# Nanobody swaps against an anti-sigma factor antagonist

A phenylalanine is the only aromatic residue at this site on an anti-sigma factor antagonist from Pseudomonadota. It belongs to a mostly helical surface that mixes hydrophobic side chains with serines, a threonine, an arginine and a lysine.

Target sequence: MDIQLRDANGATIVAVAGKLDALTAADYEKAMKALFADGKTRCVVDFSELTYISSAGLRVLLAAAKQNKAAGGRTVFAGVKGNVLSVIEMTGFTSILSLHDTVDAALGAM

Starting nanobody (VHH): EVQLVESGGGLVQAGGSLRLSCVASGISLSDDIFAWYRQPPGNERDWVATILDDDTLFADSVKGRFTVSRDNAKNTLYLQMNSLEPEDTATYYCWDIDNNIWGQGTLVTVSS

All structures and binding outcomes here are computed, and none is measured. Residues are numbered sequentially along each chain, without an antibody numbering scheme.

In the starting model, the binder's CDR1 meets target Ser55, Leu58 and Arg59. CDR2 spans target Arg59, Leu62, Lys66, Thr91, Phe93 and Ile96, while CDR3 reaches Ser55, Val87, Met90 and Thr91. The binder's framework adds Tyr37 and Trp47. Each round makes one swap in the reference, the best design so far.

## Round 1: I33L

Predicted binding with I33L holds. Like the isoleucine it replaces in CDR1, leucine hydrogen-bonds through its backbone to target Ser55 and packs against Ser55 and Leu58. It also reaches target Phe93, with no evident benefit. The starting design stays the reference.

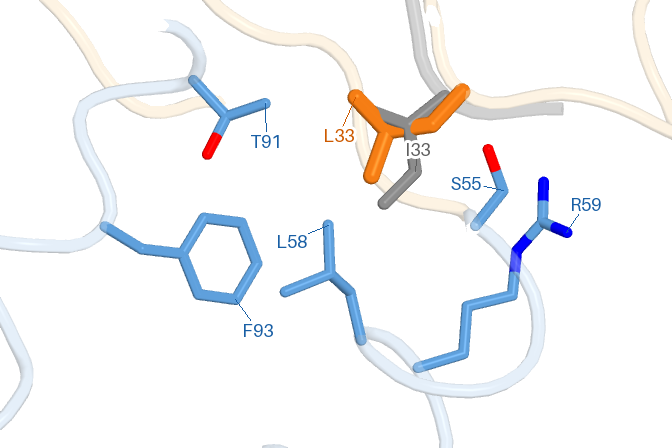
I33L beside target Ser55, Leu58 and Phe93, with the old side chain gray, the new one orange and target residues blue. In every panel, a dashed line is a polar contact in that particular model; only those that persist from model to model count as bonds in the text.

## Round 2: D55Y

The complex bearing D55Y is likely no different in strength from the reference. In CDR2, the binder's Asp55 forms a salt bridge with target Lys66. Tyrosine gives that up, hydrogen-bonds to the backbone of target Leu62 and lies against Leu62, Phe93 and Ile96; binder Thr50 also gains contact with Phe93. The exchange appears roughly even, and aspartate stays.

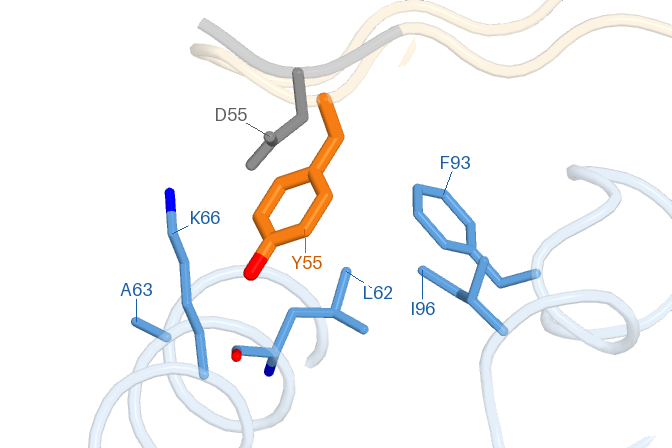
D55Y with target Leu62, Lys66, Phe93 and Ile96.

## Round 3: L52E

The L52E variant's affinity is estimated to be close to that of the reference. Leu52 in CDR2 packs against target Leu62 and Phe93, whereas glutamate lies against Arg59 and Leu62 without forming a salt bridge. Binder Ile33 and Thr50 pick up contact with Phe93, which may offset the loss. The swap is not kept.

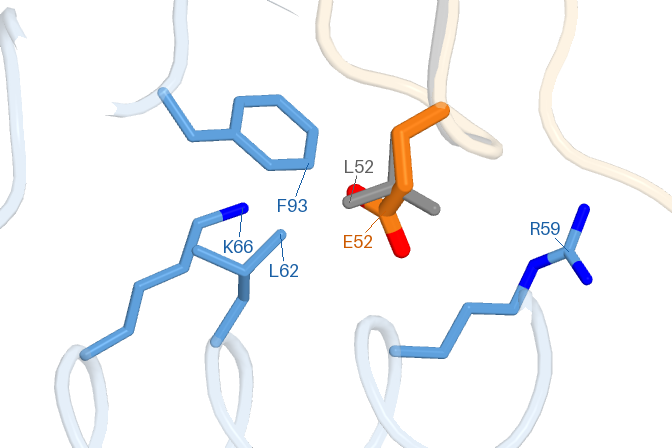
L52E with target Arg59, Leu62 and Phe93.

## Round 4: T50L

With T50L, predicted binding worsens sharply. Thr50 in CDR2 rests against target Thr91 and hydrogen-bonds to its backbone. Leucine is larger and has no hydroxyl to make that bond. The variant cannot be placed reliably on the target, so any structural explanation is tentative. Threonine stays.

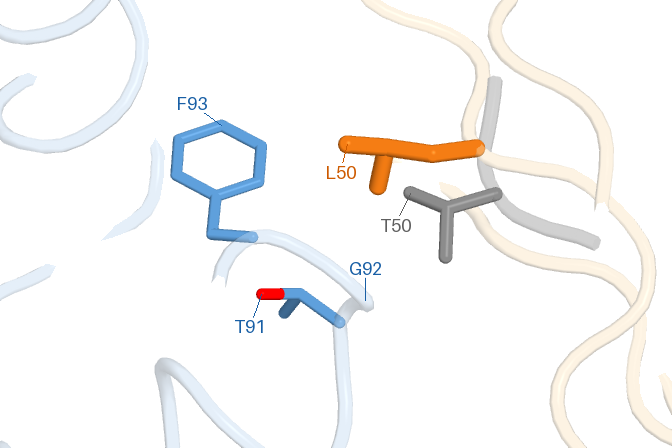
T50L near target Thr91, Gly92 and Phe93.

## Round 5: D31Q

The D31Q complex is likely about as tight as the reference. This CDR1 residue hydrogen-bonds to target Arg59 through its own backbone, which glutamine does just as aspartate did. The negative charge seems to add little, and the reference is unchanged.

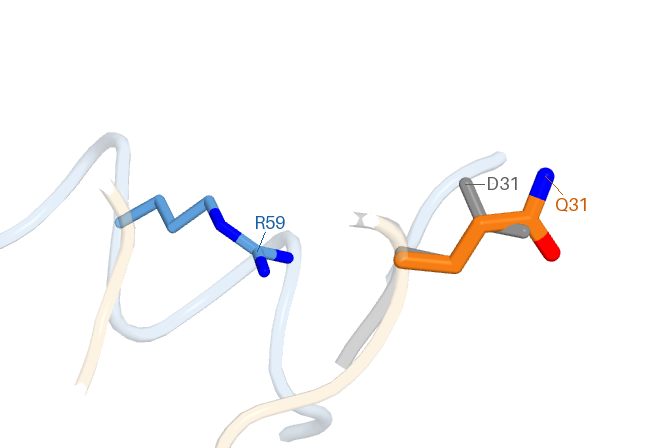
D31Q beside target Arg59.

## Round 6: D55N

Estimated affinity for D55N is close to that of the reference. Asparagine keeps the size of the binder's Asp55 but removes its charge, reducing the salt bridge with target Lys66 to a glancing contact. Together with D55Y, this suggests the bridge is dispensable, as ion pairs exposed to water often are. The swap is set aside.

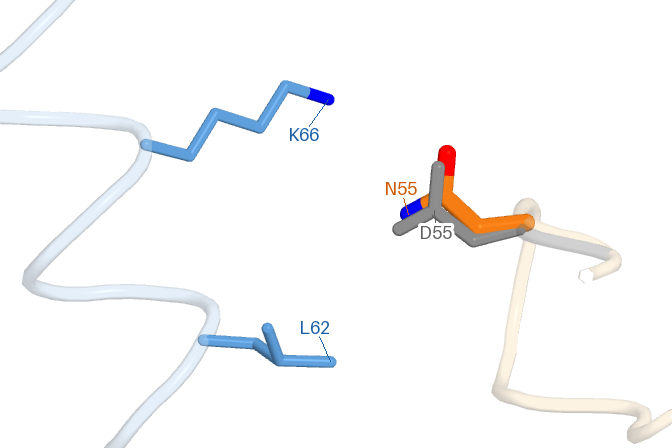
D55N with target Leu62 and Lys66.

## Round 7: T50N

Predicted binding with T50N falls steeply. As with leucine, no reliable bound arrangement emerges. Asparagine can form hydrogen bonds, so polarity alone seems unable to replace the binder's Thr50. Its fit against target Thr91 may depend on a compact side chain with a hydroxyl at the right distance. Threonine is retained.

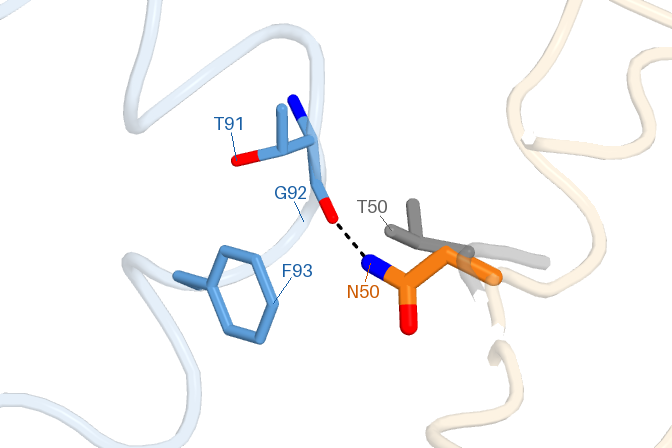
T50N near target Thr91, Gly92 and Phe93.

## Round 8: L29V

The complex with L29V is likely no tighter or looser than the reference. Neither leucine nor valine at this CDR1 position keeps a consistent contact with the target, which fits the lack of effect. Leucine stays.

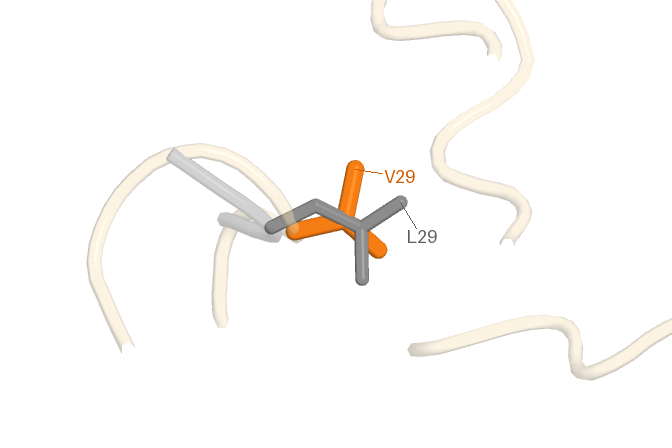
L29V, with no target residue close enough to be drawn.

## Round 9: D32G

The D32G variant's estimated affinity is about that of the reference. Asp32 in CDR1 makes a backbone hydrogen bond to target Arg59, while glycine only grazes Ser55 and Arg59. Binder Ile33 also loses its hydrogen bond to target Ser55, and Thr50 loses its packing against Thr91, though it keeps its hydrogen bond. The contacts do not explain why these losses cost so little. The swap is not adopted.

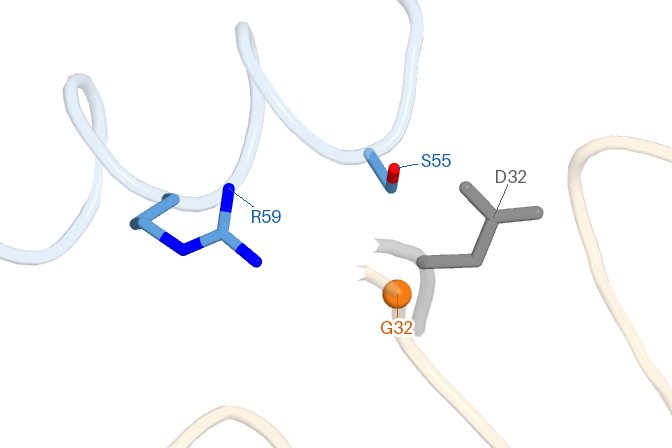
D32G with target Ser55 and Arg59.

## Round 10: L52V

Predicted binding with L52V improves. The shorter valine keeps leucine's contacts with target Leu62 and Phe93 and adds one with Arg59. Meanwhile, binder Asp31 and Ile33 lose their backbone hydrogen bonds to target Arg59 and Ser55, respectively. A compact, branched side chain may let CDR2 sit more comfortably against this helix. The L52V design becomes the reference.

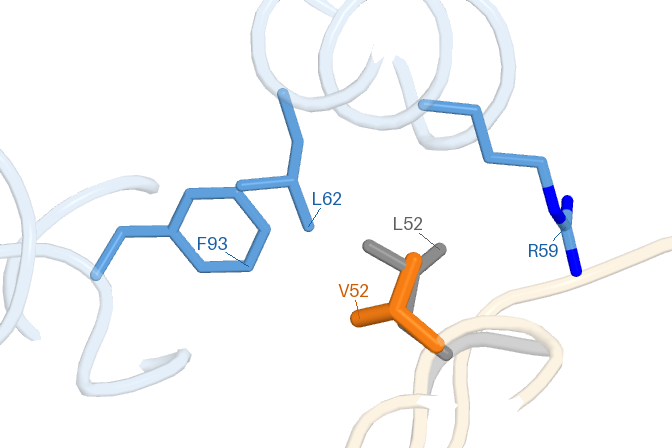
L52V with target Arg59, Leu62 and Phe93.

## Round 11: D32H

The complex bearing D32H is likely looser than the new reference, in which binder Asp32 hydrogen-bonds to target Ser55 and, through its backbone, to Arg59. Histidine keeps only the Arg59 bond. In CDR3, Asp98 also loses its packing against target Ser55 and its bond to that residue's backbone. Since glycine was tolerated earlier, the ring's bulk is a likelier cause than the missing charge. Aspartate stays.

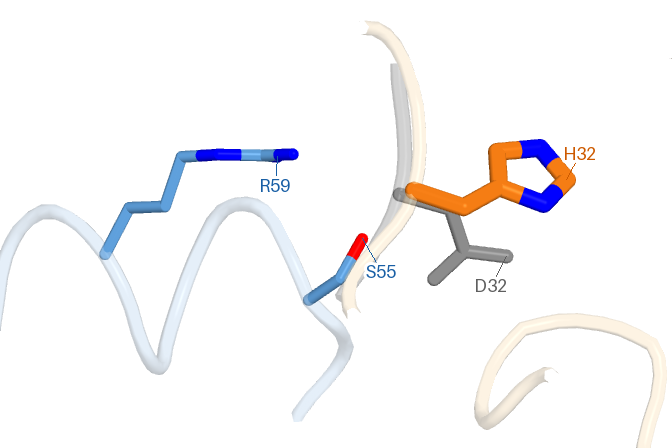
D32H with target Ser55 and Arg59.

## Round 12: I33G

The I33G variant's affinity is estimated to be higher than that of the reference. Binder Ile33 packs against target Ser55, Leu58 and Arg59; glycine gives all of this up but restores the backbone hydrogen bond to Ser55.

The rest of the interface adjusts. Binder Asp55 gains contact with target Leu62, and Trp95 with Thr91. Binder Asp32 loses its bond to target Arg59, and Val52 no longer packs against Leu62 or Phe93. Removing the side chain may give CDR1 room to settle, an option the equally bulky leucine did not offer. The reference now carries L52V/I33G.

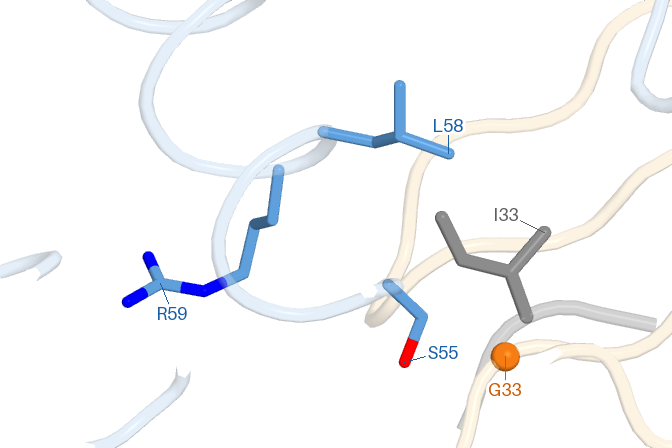
I33G with target Ser55, Leu58 and Arg59.

## Round 13: L57W

Predicted binding with L57W worsens. Leu57 in CDR2 covers target Phe93 and Ile96, and tryptophan extends this to Leu62. Binder Thr50 gains contact with Phe93, and Asp53 forms a salt bridge with target Arg59. However, binder Asp55 loses both Leu62 and Lys66, and Trp95 loses Thr91. The large ring seems to disturb its neighbours' fit more than it adds. Leucine stays.

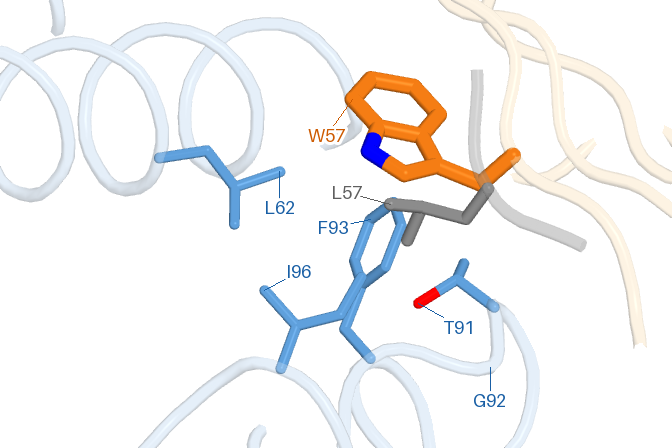
L57W with target Leu62, Phe93 and Ile96.

## Round 14: W95M

The W95M complex is likely looser than the reference. Trp95 in CDR3 lies across target Met90 and Thr91, while methionine reaches only Met90. Binder Ile97 gains a contact with target Ser55, but this apparently cannot make up for the broad, rigid surface of the indole ring. Tryptophan is retained.

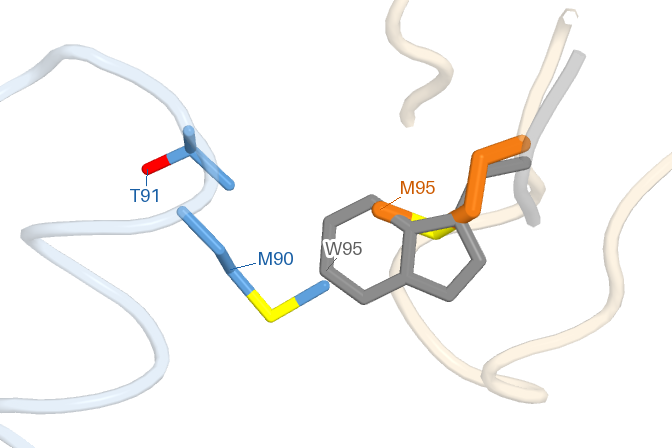
W95M with target Met90 and Thr91.

## Round 15: D32S

Affinity with D32S is estimated to be near that of the reference. In this background the binder's Asp32 only brushes target Ser55, and serine does the same. This fits the idea that the position accepts small residues whether charged or not. The reference is unchanged.

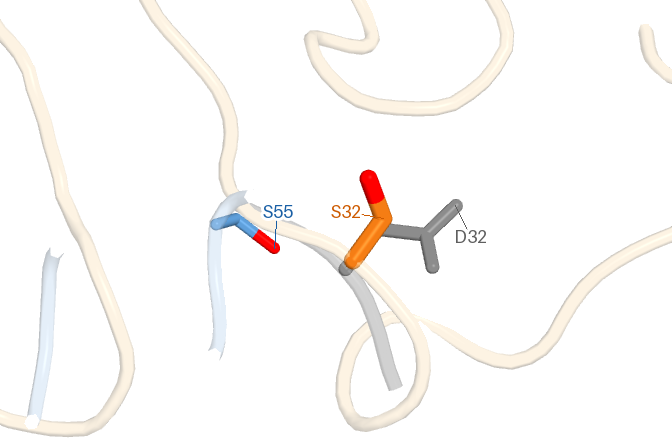
D32S beside target Ser55.

## Round 16: T50L

With T50L, now made on the L52V/I33G reference, predicted binding worsens greatly. This time leucine can be placed, packing against target Thr91 and Phe93, but threonine's hydrogen bond to the Thr91 backbone is gone. The extra hydrophobic contact does not appear to compensate for a well-placed hydroxyl. Threonine stays.

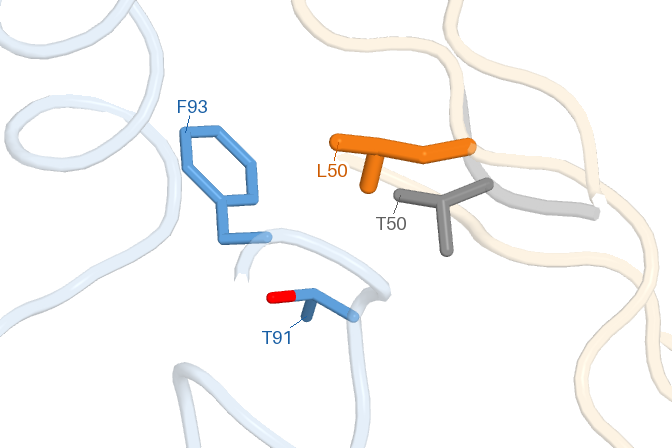
T50L with target Thr91 and Phe93.

## The resulting design

The best design overall carries I33G/L52V. It is predicted to bind far better than the starting nanobody, and its interface is modelled with confidence.

Final sequence: EVQLVESGGGLVQAGGSLRLSCVASGISLSDDGFAWYRQPPGNERDWVATIVDDDTLFADSVKGRFTVSRDNAKNTLYLQMNSLEPEDTATYYCWDIDNNIWGQGTLVTVSS

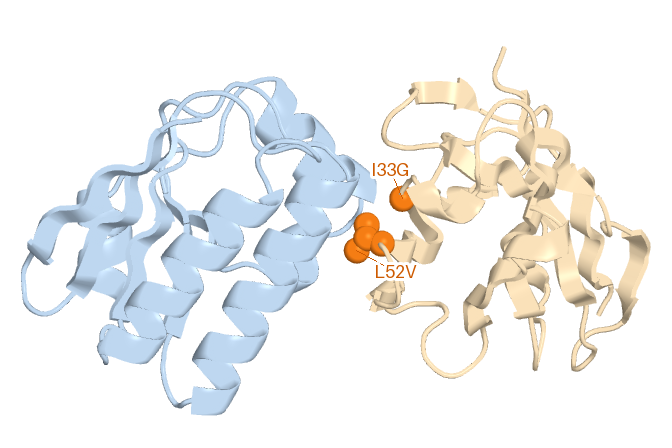
The whole final complex, with the target pale blue, the binder pale orange and the changed residues, Gly33 and Val52, as orange spheres.

## What this target wants from a binder

The predictions favor a close fit around target Met90, Thr91 and Gly92. Binder Thr50 is the most sensitive position tested, apparently needing a compact side chain that hydrogen-bonds to the Thr91 backbone. Beside it, a broad aromatic residue at binder position 95 covers Met90 and Thr91. Binder Tyr37 bonds to the Met90 backbone, and Trp47 and Ile97 pack against Thr91, though none of these three was varied.

Along the target helix bearing Ser55 and Arg59, the predictions favor small binder residues: valine at 52 and, in that background, glycine at 33. Gly33 and the untested Asp98 both hydrogen-bond to target Ser55. Over target Phe93 and Ile96, a medium-sized aliphatic residue such as binder Leu57 fares better than tryptophan.

Binder positions 29, 31 and 55 tolerate the swaps tried, and the salt bridge to target Lys66 appears optional. The predictions argue against leucine or asparagine at binder position 50, methionine at 95, and bulky rings at 32 or 57.